The target was a fungal (Dikarya) protein containing a DUF967 domain, represented by a sequence that may be only one domain of the full protein.

Target sequence: MSSATFKPVAKSPTDLDEILRIEESLVVPHFTTSDAFDLGLLLQTRLADASKPALISIVAPSGLAAPLSPTRTLFQCSARAGVSPDNEVWVARKAQTVFRFGVSSWYMGQKLKGDEKLFAAKFGLSPTDASKYAIHGGAVPVRVKGVEAPVAVVIVSGLSQDEDNGVVVEVLQEWIKTA

The site comprised helical residues, including P85, D86, W90, R93, K94 and E116, the strand residue S157, and loops bearing K52, S84, K113 to D115, H136 and G158 to S160. The binder was a 74-residue minibinder.

Starting sequence: MKLTEAEAEERGREAVAEEKGVDDVELIDDLHPYPSAKDPSEEVLSYHFYYKAGGMINAMNAFITDDGVALFDP

Co-folded model of the target and the binder:
């Protein structure tokens, strides 16, 4: 089986200042449910020929308290067959990091060198609470002009963390150019 | 599942070590057993492993059945 038609994902930057500059530039004039659908389809198309399956998810805060879900799914699909139930766990965990900290899960991972124990200690998280987050690349904030907090998170899970992050950034950058 | 959890964990650790070419693989978390999508009469165990590469801690999940190991990036 060959994935020779799949365009390689550019390497994600590792310099923290560069990562933040890129993420702060990912600002759109609006982000409706129609926008989320269109963006999700661009990701699906981009990932359809990847060598591994990936789960694509776009979520927003629900405003609901436990035990109800704190997020609303705006879009979710598998890029190709073979996505596992564990990918849904990782999507949820990566999204929580973005919603709480306002930065991509890639940024947090680079800042802490992937050390989830250091992450929990630094933020005073119990083991139970730490398991609600992830610091692996693949979740990227969407910002709307004039709003300080991210309005949504775009998530990919299933490729390497570098590629998961890189493809979301790539597609968002292209979206912003043409939207 | 015919494998014990300890045997499944070791298979997952070995698979990650071989796939990534590393000596040290640390179990961080297991998710829980659940029925296989391919054969609901079989269990699947899912394990979250760490390994070090490129000056970074990296994660990899291992999905274990009696028939083999599948590796997934988080």

All structures and effects on binding were computed, not measured, and reflect how a structure prediction model judged the interface. Each trial was built on and compared with the best design so far, termed the parent.

The first trial combined I57→Q, in the binder's third strand, with P74→E at its C-terminus. Neither original residue had defined contacts, since the starting design could not be placed reliably on the target. The pair was predicted to make the binder looser than the parent. The variant also lacked a reliable placement, leaving no structural explanation.

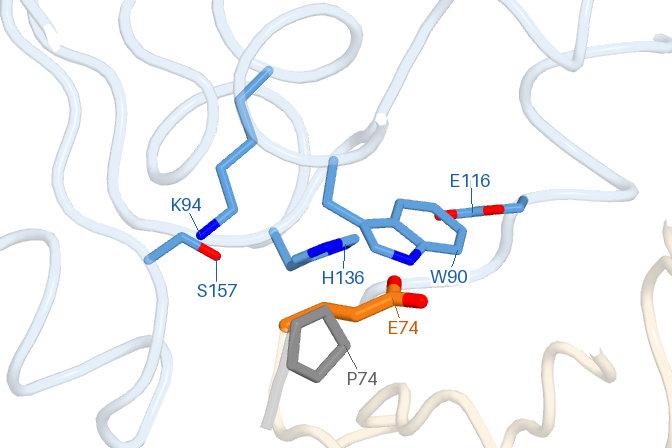
P74→E with target W90, K94, E116, H136 and S157; in the close-ups, the old side chain is gray, the new one orange and target residues blue. These views use one predicted model apiece and draw its polar contacts as dashes; the text counts only contacts that most of the models share.

The second trial paired D29→E, in the first strand, with A37→Q, in a loop, again without known contacts for either. The variant's affinity was estimated to be far higher than the parent's, and both substitutions were carried forward. The binder now had a defined position, with E29 forming a salt bridge to target R93, despite lying near the acidic target E116, and Q37 grazing target P85. Glutamate's extra methylene may have brought the charge within reach of R93, although the two effects were not separated.

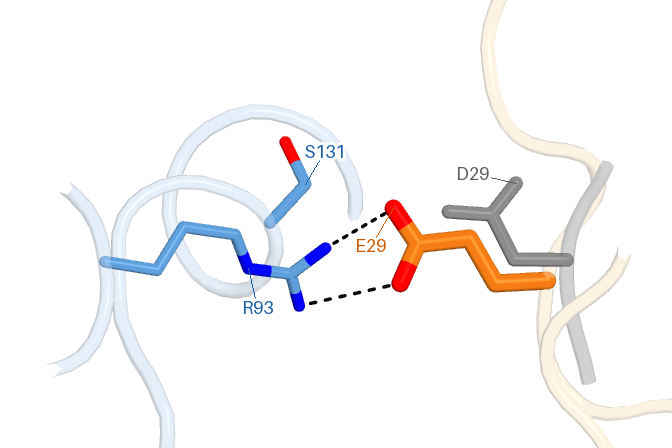
D29→E with target R93 and S131.

Next, E29→Y and L31→F replaced the partner of R93 and a loop leucine that lay against target W90. Binding was expected to be much weaker than the parent's. No dependable binding mode remained. Tyrosine cannot form the salt bridge, and phenylalanine may have been too bulky beside W90; either could have been responsible.

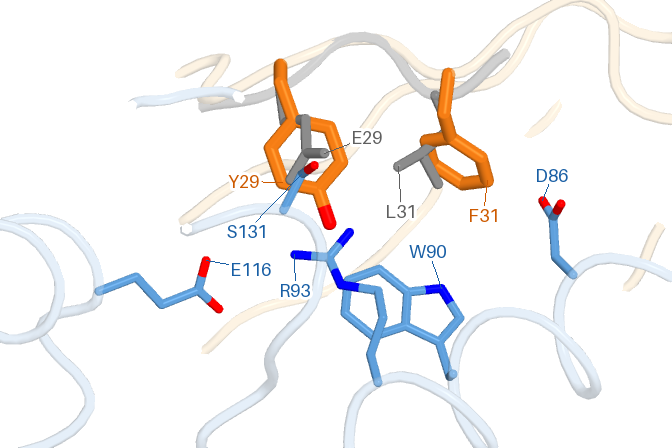
L31→F and E29→Y, laid onto the earlier design's pose, with target D86, W90, R93, E116 and S131.

The fourth trial, P74→D, altered a proline that rested against target W90 and H136 while its backbone hydrogen-bonded to target K94 and S157. This likely made the binder far looser, and its position again became uncertain. A flexible, charged residue was presumably a poor substitute for a rigid, nonpolar ring beside two aromatic side chains.

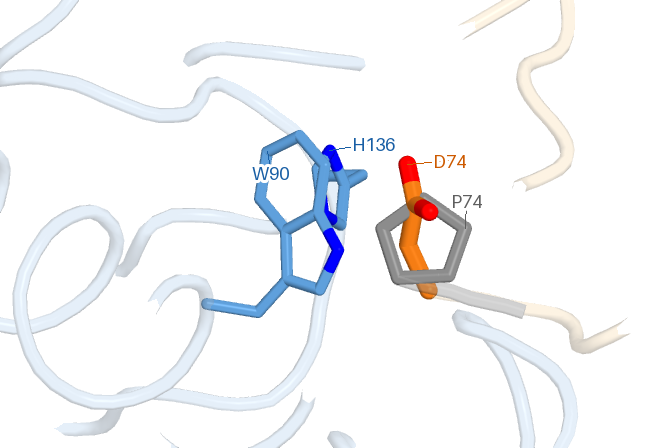
P74→D with target W90 and H136.

H48→D, in the second strand, replaced a histidine that contacted W90 and H136 and hydrogen-bonded to E116. Affinity was estimated to be lower than the parent's. D48 lay near the negative charge of target D86, and despite new contacts from binder A59 and F72, the E29 salt bridge and the L31 contact with W90 were lost. Histidine probably suited this mixed aromatic and acidic surface because it offered both a ring and a hydrogen-bond donor.

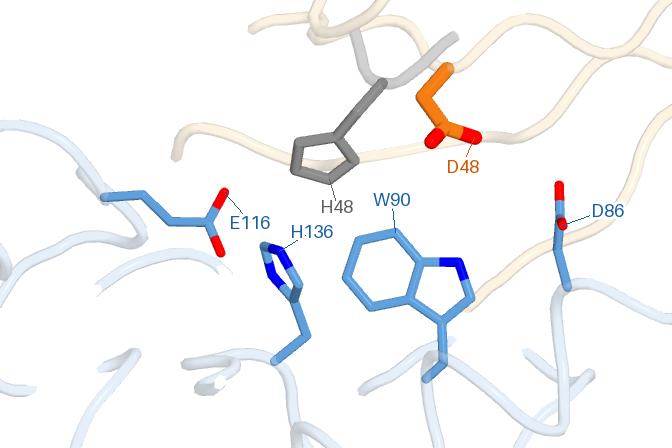
H48→D with target D86, W90, E116 and H136.

In the sixth trial, A59→P changed a third-strand alanine that made only marginal contact with H136. Binding was expected to be stronger, and the variant became the parent. P59 settled against H136, while binder H48 gave up its contact with that residue. The compact ring probably filled space that alanine had left open.

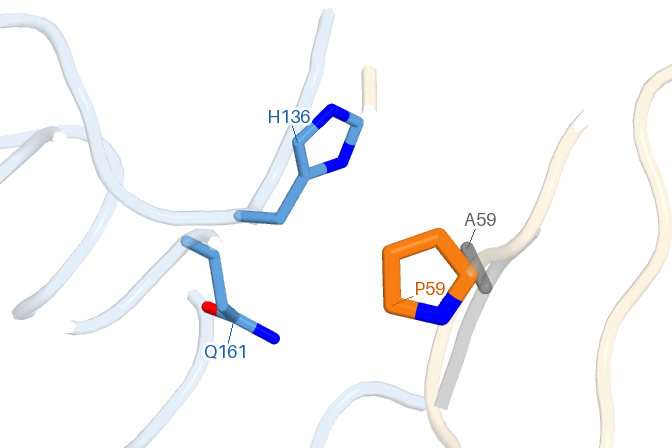
A59→P with target H136 and Q161.

S46→Q lengthened a second-strand residue that hydrogen-bonded to D86. The substitution likely loosened binding. Q46 only brushed D86, and binder N61 and F72 lost contact with W90, although binder M56 gained one with target Q110. Serine's short hydroxyl-bearing side chain apparently matched the distance to D86 better.

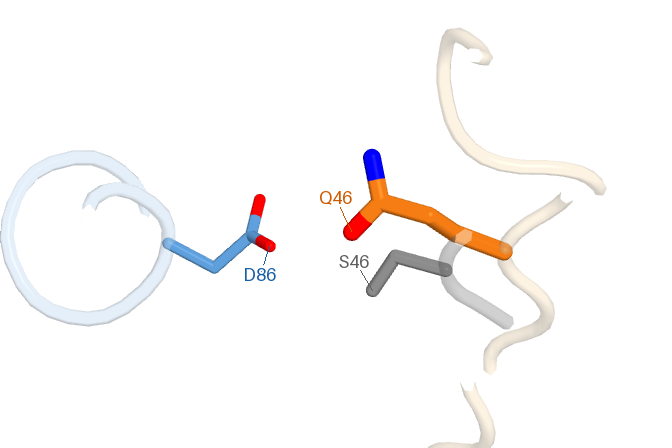
S46→Q with target D86.

The eighth trial, P59→Q, exchanged the ring lying against H136 for a polar amide. The estimated affinity was far below the parent's. Q59 hydrogen-bonded to E116, but H48 no longer did, and both the E29 salt bridge and the L31 contact with W90 disappeared. Glutamine may have competed with H48 for E116, so that one new bond came at the cost of several established interactions.

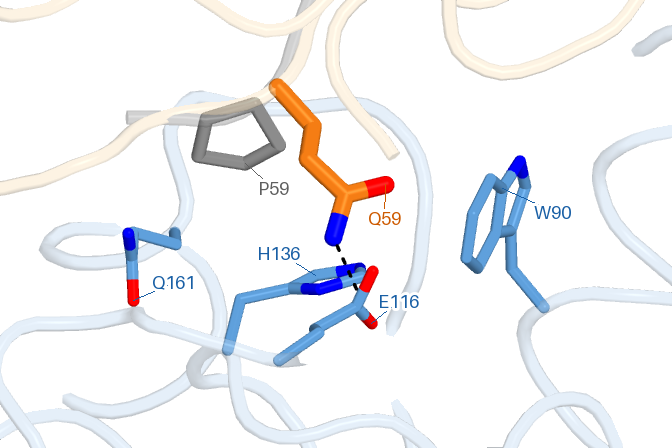
P59→Q with target W90, E116, H136 and Q161.

L31→V shortened the loop leucine adjoining W90. Binding was expected to be much weaker than the parent's. V31 made no persistent contact with the target, and the hydrogen bond from H48 to E116 was lost. Hydrophobicity alone thus seemed insufficient, with leucine's length probably needed to reach the indole ring.

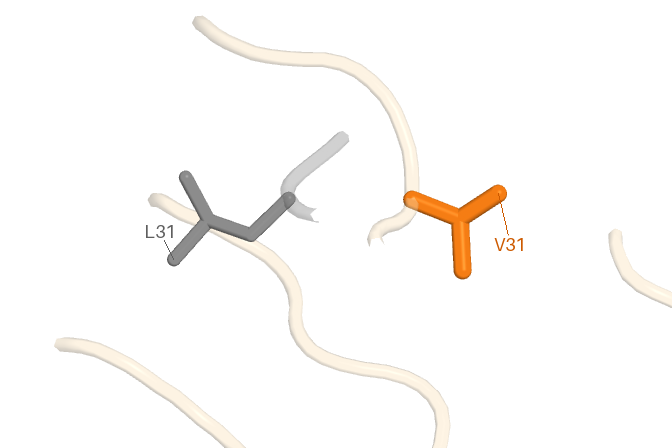
L31→V, with the old binder laid onto the new pose and no target residue near enough to be drawn.

The tenth trial combined P59→A, at the H136 contact, with D73→E, at a loop aspartate that formed a salt bridge with target K52 and lay against target L159 and S160. Together they likely gave a looser binder. A59 scarcely reached H136, which H48 contacted once more, and E73 retained only the S160 contact. Reversing the earlier proline substitution might alone explain the result, so the cost of losing the K52 salt bridge remained uncertain.

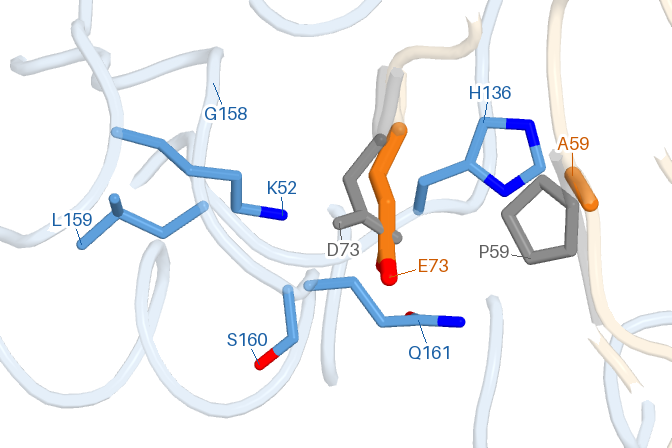
D73→E and P59→A with target K52, H136, G158, L159, S160 and Q161.

Y50→D replaced a second-strand tyrosine that both lay against E116 and hydrogen-bonded to it. Affinity was estimated to be higher than the parent's, and the substitution was retained. D50 sat near the like-charged E116, H48 gained packing against E116, and F72 lost its contact with W90. These contacts did not readily explain the gain, although removing the bulky ring may have let H48 approach more closely.

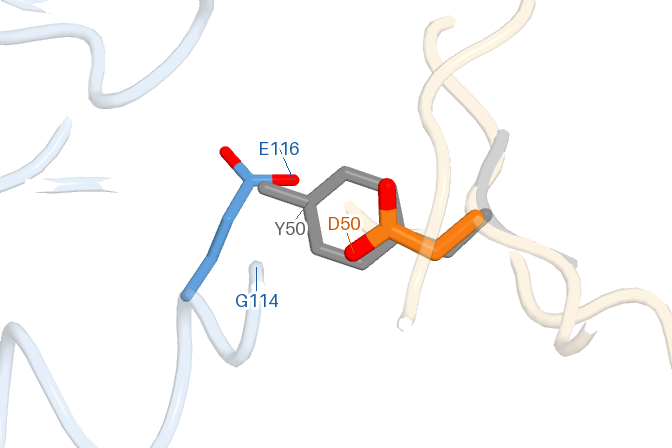
Y50→D with target G114 and E116.

The twelfth trial, H32→N, concerned a loop residue with no consistent target contact. Binding was expected to be far weaker than the parent's. N32 made no such contact either, but binder L31, Y34 and S46 lost their interactions with W90, P85 and D86, respectively, while binder E26 and I28 gained packing against target K117. The effect was presumably indirect, perhaps because histidine supported the loop carrying L31 and Y34.

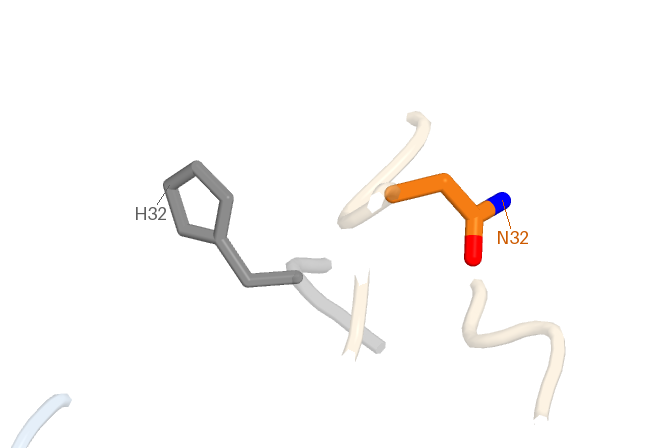
H32→N, with no target residue near enough to be drawn.

P74→Y placed a large aromatic side chain where proline met W90, H136, K94 and S157. It likely made the binder much looser. Y74 kept the W90 contact and the backbone bond to K94, but lost H136 and S157. New hydrogen bonds formed elsewhere, yet E29, L31 and S46 all lost their partners. Together with P74→D, this suggested a need for proline's particular size and shape.

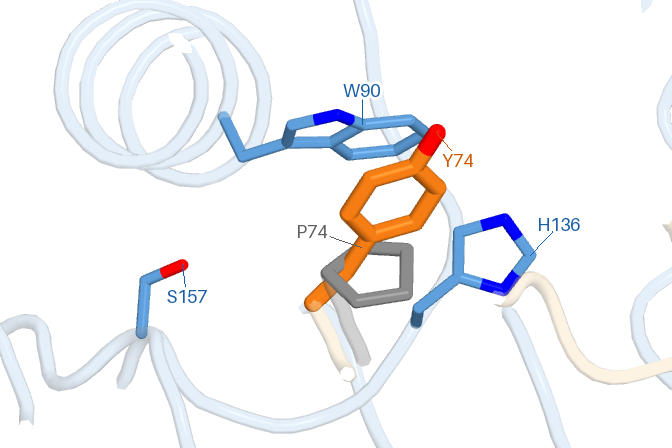
P74→Y with target W90, H136 and S157.

The fourteenth trial joined E29→Q, at the salt bridge to R93, with M56→P, at a third-strand methionine lying against target K113. Affinity was estimated to be far lower than the parent's, and the binder could no longer be placed with confidence. Glutamine preserved glutamate's length but not its charge, while proline may have distorted the strand. The two contributions could not be distinguished.

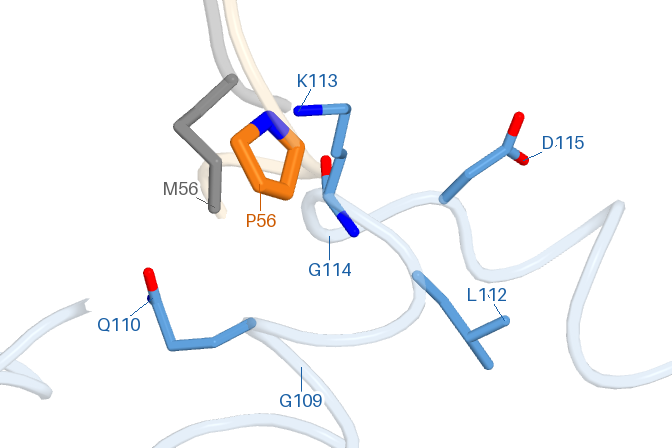
M56→P, laid onto the earlier design's pose, with target G109, Q110, L112, K113, G114 and D115.

P59→I and P74→Q together replaced both prolines in contact with H136, the latter also engaging W90, K94 and S157. Binding was expected to be much weaker than the parent's. I59 contacted W90 and H136, while Q74 hydrogen-bonded to target N87 and S157 and kept W90 and K94, but not H136. Binder H48, F72 and D73 lost packing against E116, D86 and L159, respectively. One or both larger side chains may have displaced neighbouring contacts.

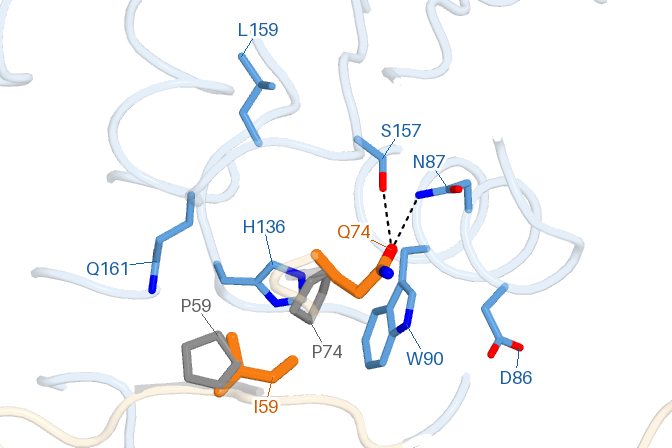
P74→Q and P59→I with target D86, N87, W90, H136, S157, L159 and Q161.

In the sixteenth trial, E29→D shortened the partner of R93, and F72→I replaced a fourth-strand phenylalanine lying against D86. The pair likely made the binder far looser. D29 had no lasting target contact, I72 contacted target S84 instead of D86, L31 and H48 left W90, and H48 lost its bond to E116. As the second trial had suggested, aspartate appeared too short to reach R93, though F72→I may also have contributed.

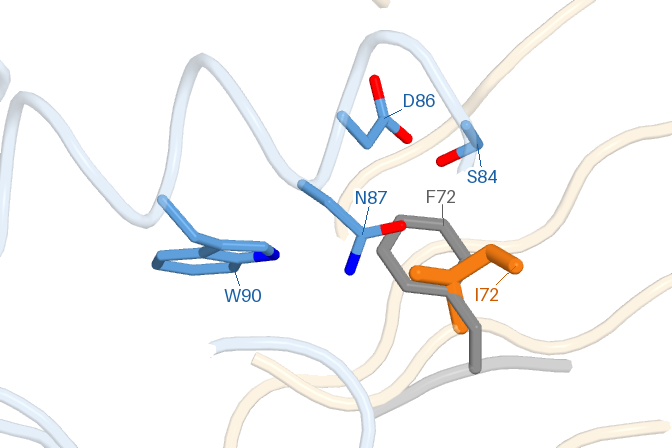
F72→I with target S84, D86, N87 and W90.

The best design overall was that of the eleventh trial, carrying D29→E, A37→Q, Y50→D and A59→P. It had a confidently modelled interface and was predicted to bind far more strongly than the starting design.

Final sequence: MKLTEAEAEERGREAVAEEKGVDDVELIEDLHPYPSQKDPSEEVLSYHFDYKAGGMINPMNAFITDDGVALFDP

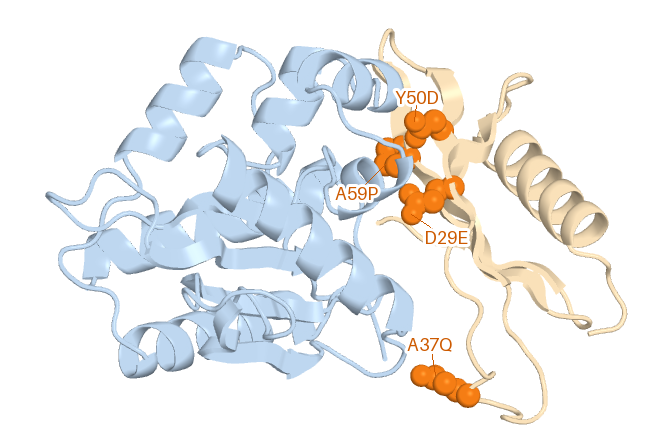
The final complex, with the target pale blue, the binder pale orange and side chains differing from the start as orange spheres.

The predictions favored a binder that surrounded target W90 and H136 with closely fitting side chains: leucine at 31, histidine at 48, which also bonded to target E116, and prolines at 59 and 74. Around this core, they favored serine at 46 for target D86 and glutamate at 29 for target R93, although position 29 was never varied alone. The modelled interface also included salt bridges from binder E26 and D73 to target K117 and K52, and a backbone hydrogen bond from binder I57 to target K113, none tested in isolation. Aspartate was preferred to tyrosine at 50, for unclear reasons. The predictions argued against shortening L31, lengthening S46, placing an acid at 48, exchanging either proline for the residues tried, or replacing H32, which seemed to support the interface without directly joining it.